A protein surface dominated by polar and charged side chains is hard to grip. Such groups are well served by water, and a binder must repay each one it buries with a suitable partner in a suitable position. This was the problem posed by a site on an ArsR family transcriptional regulator from Halobacteria.

Target sequence: MSVEEQLTDTQREVVEVLREGRATPQHIEQNTTIPSKHAVQHHLKELRLADVVIKVNTGLYELSDEFDN

Starting design, a helical minibinder of 93 residues: SLEDFKAARKLYLTARQDFLNLLVGAKGVESTPELERLLREVKTALDQIEAIVAQGEGADLPRVQALYKRVNTLGDKIWAEFEAYEEAVEAAQ

All structures were modelled, and every effect on binding came from a computed interface score rather than a measurement. Each variant carried one swap and was compared with the parent sequence, meaning the best design up to that point. The first parent sequence was the starting design, which could not be placed on the target with confidence.

## Variant 1: D76S

D76S exchanged a carboxylate in the binder's third helix for a small hydroxyl group. Asp76 had no assignable target partner. The variant was inferior by the score and was dropped. Its placement was also uncertain, so no contact could explain the loss.

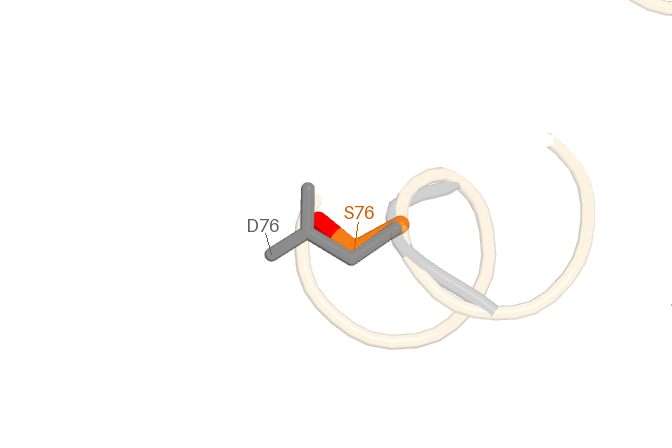
Close-up of D76S with the old binder laid onto the new pose, the old side chain gray and the new one orange; target residues, otherwise blue, were too distant to draw. Each close-up shows one of several predicted models, with close polar atoms joined by dashes; only those that persist from model to model count as bonds in the text.

## Variant 2: N21Q

In the binder's first helix, N21Q lengthened Asn21, whose contacts were unknown, by one methylene group. This variant was predicted to bind worse. Gln21 kept the amide, so side-chain length may have mattered, but the model was too uncertain to show how.

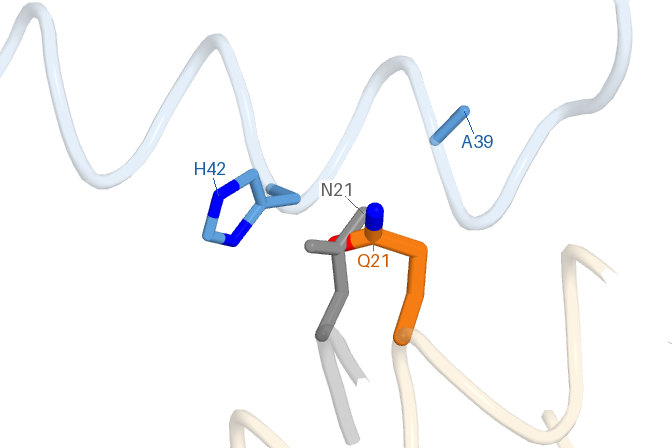
The N21Q swap with target residues Ala39 and His42.

## Variant 3: D76P

D76P put a proline in place of the binder's Asp76, which had no established contacts. Predicted binding fell, and no reliable pose emerged. Proline lacks the backbone NH needed for helical hydrogen bonding, so it may have disturbed the third helix as well as removing a charge.

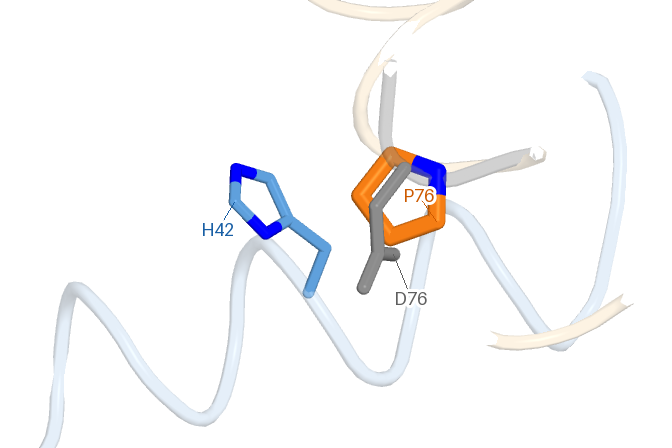
D76P and the target's His42, with the old binder superimposed on the new pose.

## Variant 4: F5Y

F5Y added a hydroxyl to Phe5, a ring near the binder's amino terminus with no known partner. The score was essentially unchanged, and the parent sequence was retained. Tyr5 made no consistent contact with the target, which probably explained why the hydroxyl mattered so little.

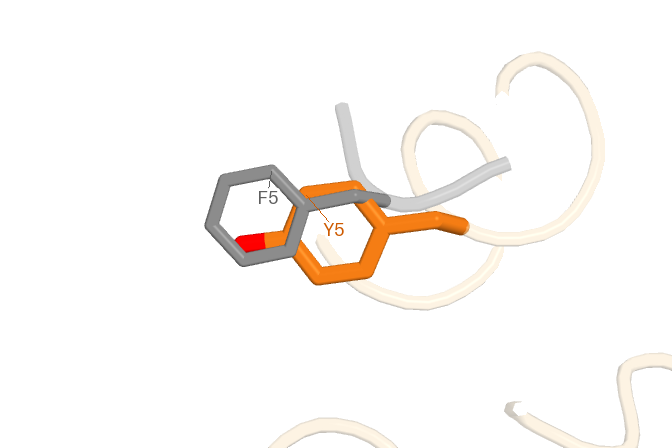
The F5Y swap, with no target residue near enough to draw.

## Variant 5: E86A

E86A trimmed Glu86, late in the binder's third helix, to a methyl side chain. What the glutamate touched was unresolved. The variant was predicted to bind worse, and Ala86 could not be located reliably against the target. The loss of an acidic group was one possible cause.

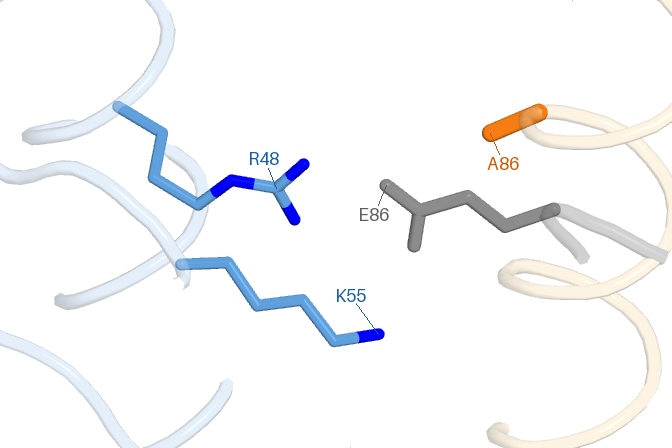
The E86A swap with target residues Arg48 and Lys55.

## Variant 6: D76A

D76A replaced the binder's Asp76, still without a defined partner, with a residue that strongly favors helices. By the score, the result was inferior. The pose remained doubtful, and any gain in helix stability apparently failed to make up for the missing aspartate.

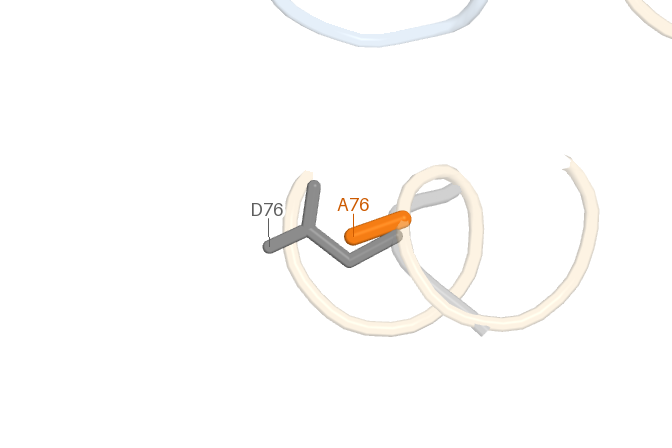
D76A, with the old binder overlaid on the new pose and no target residue within drawing range.

## Variant 7: N72V

N72V made a polar position in the binder's third helix hydrophobic. No contacts could be assigned to Asn72. The swap worsened predicted binding and left the placement unsettled. Valine branches close to the backbone and suits helices only modestly, but nothing at the interface accounted for the result.

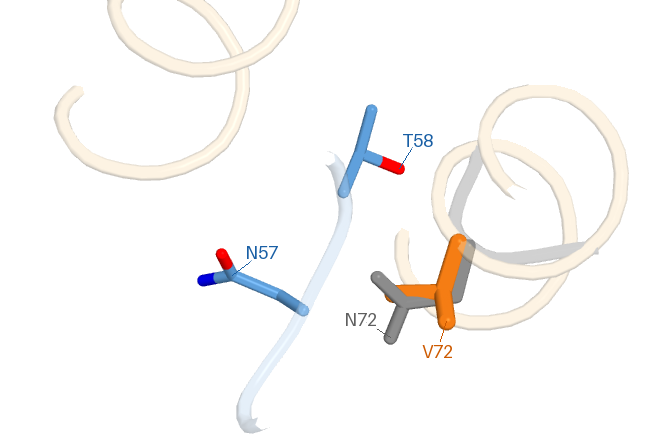
N72V with the target's Asn57 and Thr58, the old binder laid onto the new pose.

## Variant 8: T14L

T14L exchanged Thr14, whose surroundings beyond the binder's first helix were undetermined, for a larger, nonpolar leucine. The variant was inferior by the score. Added bulk or the lost hydroxyl could have been responsible, and without a trustworthy pose the two could not be separated.

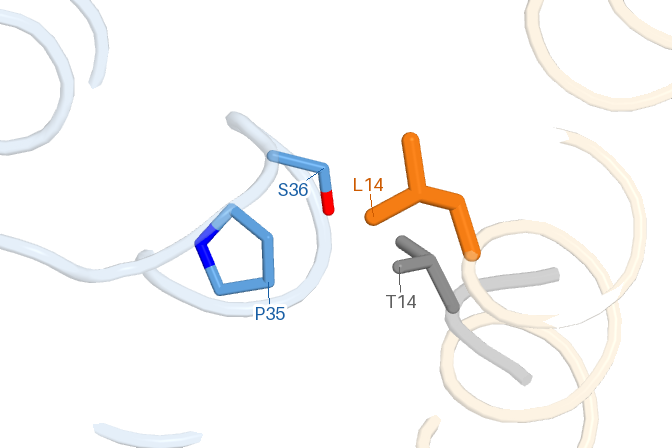
The T14L swap with target residues Pro35 and Ser36.

## Variant 9: D76N

D76N turned the binder's Asp76, with its partners unidentified, into a neutral amide of nearly the same shape. The variant was predicted to bind worse. Although Asn76 had no dependable contacts, so conservative a swap suggested that the negative charge itself was useful here.

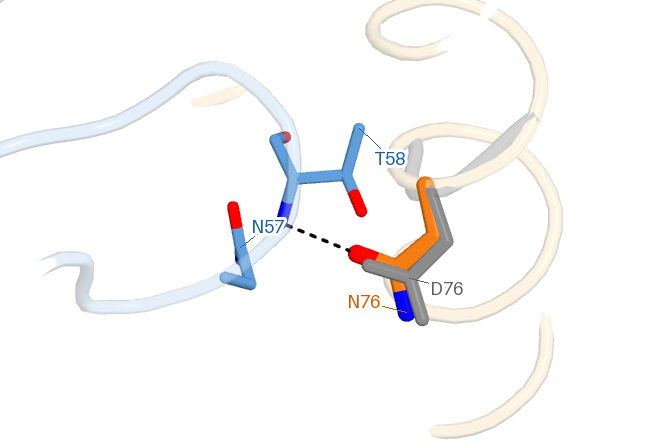
D76N with the target's Asn57 and Thr58, the old binder superimposed on the new pose.

## Variant 10: E86H

E86H introduced an imidazole ring at the binder's Glu86, for which no contact had been established. It scored as inferior to the parent sequence, and the complex stayed poorly defined. Histidine can form hydrogen bonds but, like alanine, lacks a negative charge, which may have been their shared drawback.

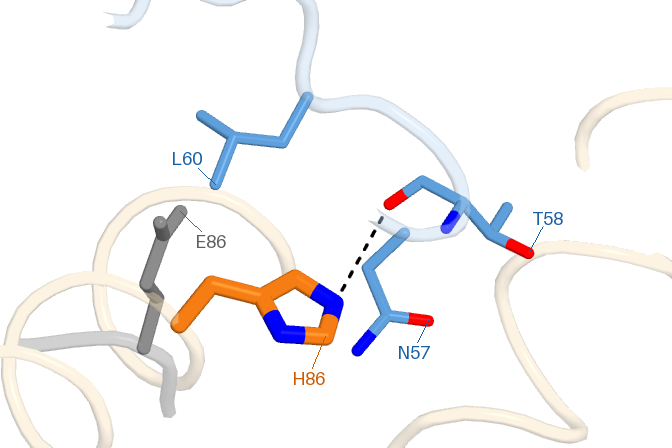
E86H with the target's Asn57, Thr58 and Leu60, the old binder overlaid on the new pose.

## Variant 11: G75S

G75S added a small polar side chain at Gly75 in the binder's third helix, where target contacts were unknown. Binding was predicted to be worse. The position may have had little spare room, although the uncertain model offered no direct evidence of crowding.

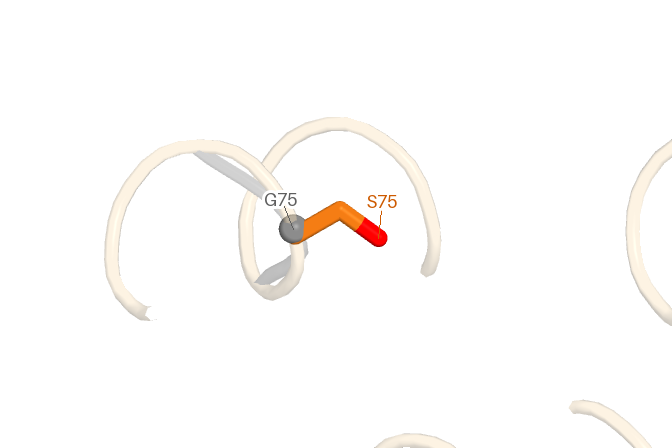
G75S, with the old binder laid onto the new pose and no target residue close enough to show.

## Variant 12: D18S

D18S shortened and neutralized Asp18 in the binder's first helix. The aspartate had no identifiable partner. This variant was inferior by the score, and because it found no convincing position on the target, contacts could not explain the decline.

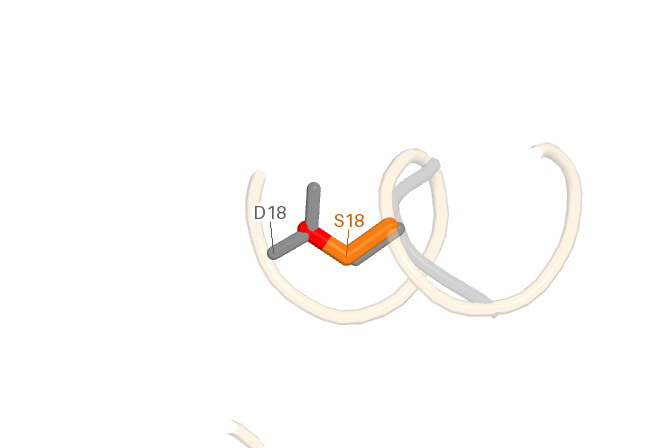
D18S, with the old binder superimposed on the new pose and all target residues too distant to draw.

## Variant 13: D76R

D76R reversed the charge of the binder's Asp76, whose contacts remained undefined, and greatly extended its reach. The variant was predicted to bind worse. Arg76 could not be placed reliably, but the outcome agreed with a preference for an acid at this position.

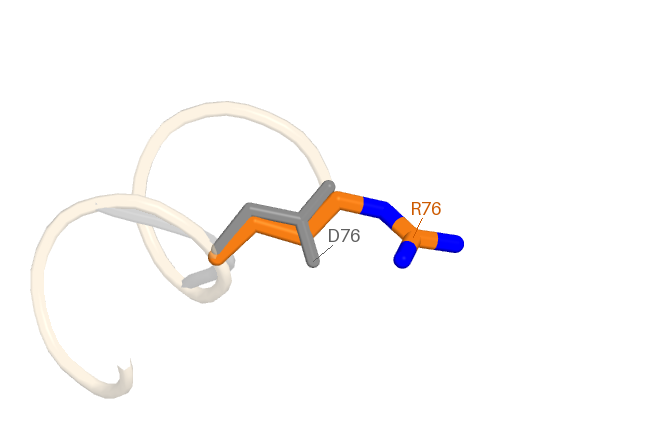
D76R, with the old binder overlaid on the new pose and no target residue near enough to appear.

## Variant 14: D76W

D76W substituted a broad indole ring for the same unassigned binder aspartate. The score rated it inferior, and the pose was again ambiguous. Small, polar, basic and aromatic replacements had all lost ground, so removal of the carboxylate was the simplest common explanation.

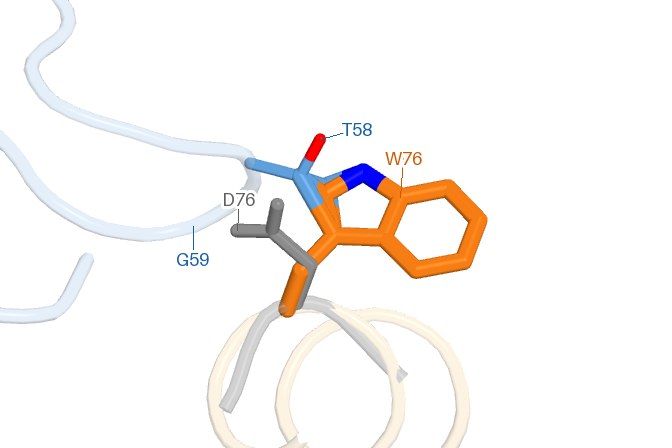
D76W with the target's Thr58 and Gly59, the old binder laid onto the new pose.

## Variant 15: E83K

E83K converted Glu83 in the binder's third helix from an acid to a base. Its target neighbors were not known. Predicted binding was worse, with no credible pose for Lys83. Repulsion from basic target residues was a plausible but unconfirmed reason.

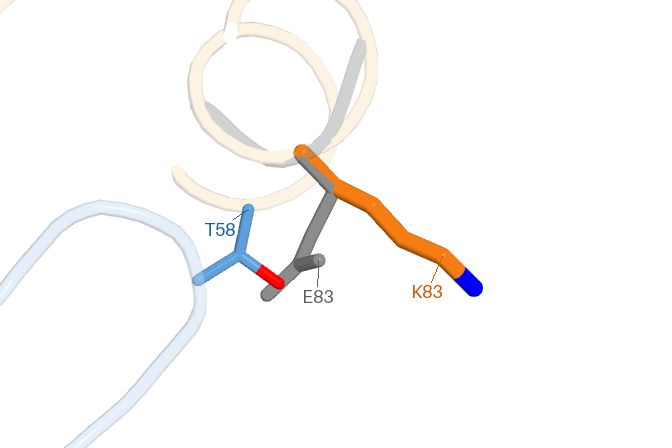
E83K with the target's Thr58, the old binder superimposed on the new pose.

## Variant 16: D18I

D18I placed a branched hydrocarbon at the binder's Asp18, which still lacked a defined contact. The variant was inferior by the score, and the starting design remained the parent sequence. Placement was uncertain, but the losses with both serine and isoleucine suggested a role for the carboxylate.

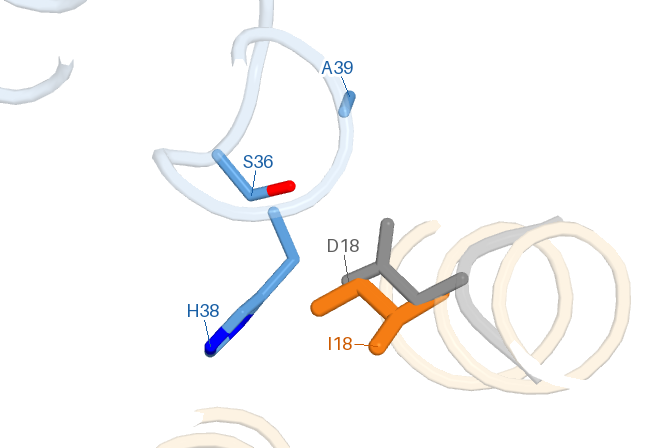
The D18I swap with target residues Ser36, His38 and Ala39.

## Variant 17: G25D

G25D added a short acidic side chain at Gly25 in the binder's first helix. No target contact could be attributed to the glycine. The variant was predicted to bind far better and became the parent sequence.

The binder now took up a defined pose. Asp25 formed a hydrogen bond to the target's His42, lay against both His42 and Lys45, and made a backbone hydrogen bond with Lys45. A carboxylate suits these neighbors, since it can accept a hydrogen bond from histidine and complement the positive charge of lysine, whereas glycine has no side chain to offer either. The new residue probably acted as an anchor that favored one orientation of the whole binder.

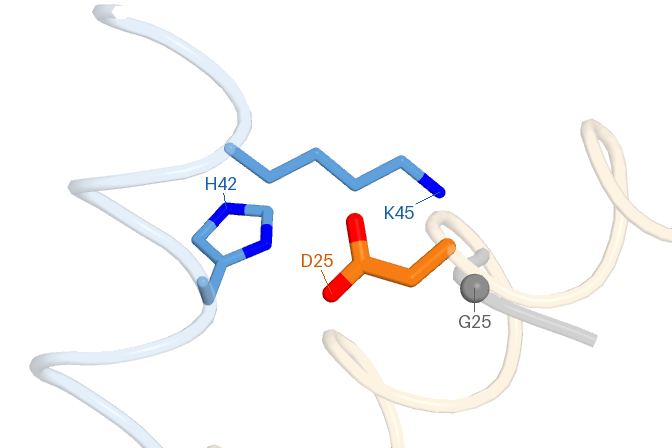
The G25D swap with target residues His42 and Lys45.

## Variant 18: W79Q

W79Q, made in the parent sequence carrying G25D, replaced a large aromatic residue in the binder's third helix with a flexible amide. Trp79 had rested against His38, Gln41, His42 and Lys45 along a target helix. The variant was inferior by the score, so the tryptophan was kept.

Gln79 touched only the target's Gln41. Even polar residues present surfaces for packing, such as the faces of histidine rings and the methylene groups of lysine. The broad, rigid indole probably covered these in a way that the slimmer glutamine could not.

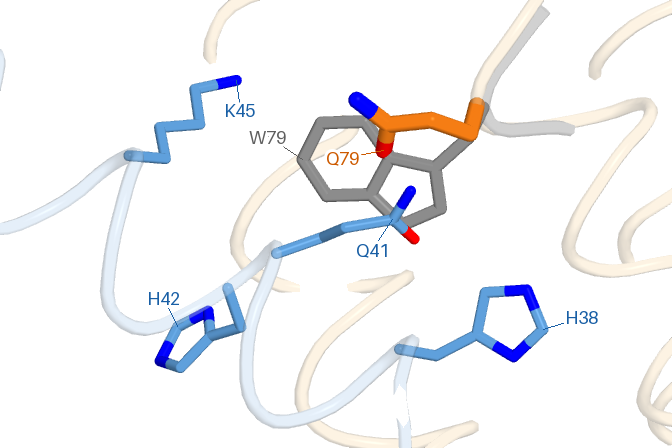
The W79Q swap with target residues His38, Gln41, His42 and Lys45.

## Variant 19: L22F

L22F, also made on the G25D background, put an aromatic ring in the binder's first helix at Leu22, which had made no persistent contact with the target. The variant was superior by the score and was adopted as the parent sequence.

Phe22 packed against the target's His38, while the binder's Trp79 lost its own contact with that histidine. The gain therefore came with a change of partners. The longer, flatter phenylalanine likely reached a surface that leucine could not, and this apparently outweighed the contact that the tryptophan gave up.

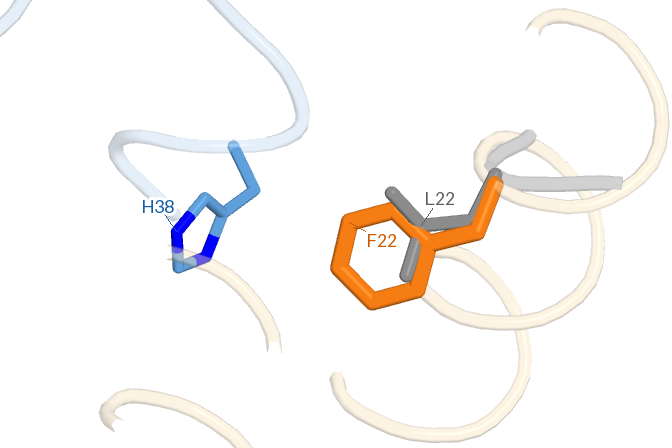
The L22F swap with the target's His38.

## The best design and what the predictions favored

The best design overall was L22F+G25D. It was predicted to bind far better than the starting design, and its interface was modelled with confidence.

Final sequence: SLEDFKAARKLYLTARQDFLNFLVDAKGVESTPELERLLREVKTALDQIEAIVAQGEGADLPRVQALYKRVNTLGDKIWAEFEAYEEAVEAAQ

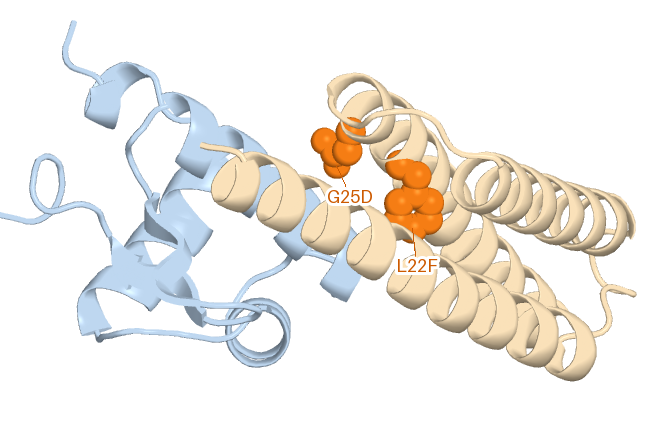
The whole final complex, with the target pale blue, the binder pale orange and the side chains that differ from the start shown as orange spheres.

The binder's first and third helices carried the interface. On the first, Thr14 lay against the target's Pro35, Asp18 hydrogen-bonded to Ser36, Asn21 met His42 and Phe22 met His38. The binder's Asp25 kept its hydrogen bond to His42 and its packing against His42 and Lys45.

On the third helix, Asp76 formed a salt bridge with the target's Lys37 and hydrogen bonds, including through backbone, with His38. The binder's Trp79 covered Gln41 and Lys45, its Glu83 formed a salt bridge with Lys55, its Glu86 paired with both Arg48 and Lys55, and its Glu87 hydrogen-bonded to Thr58. These contacts offered a rationale for many of the earlier losses, although only in hindsight, since those variants had no reliable poses.

For this target, the predictions favored an acidic binder face set against the lysines, arginine and histidines of the site. That meant a short carboxylate at binder position 25, the source of the largest gain, with aspartates retained at 18 and 76 and glutamates at 83 and 86. They also favored aromatic side chains at 22 and 79 for packing along the target helix, and the original threonine and asparagine at 14 and 21 over the larger residues tried. Valine at 72 and serine at 75 were disfavored for reasons the contacts did not reveal. The clearest changes to avoid, by the score, were neutralizing or reversing the interface acids and trading the broad ring of Trp79 for a smaller polar side chain.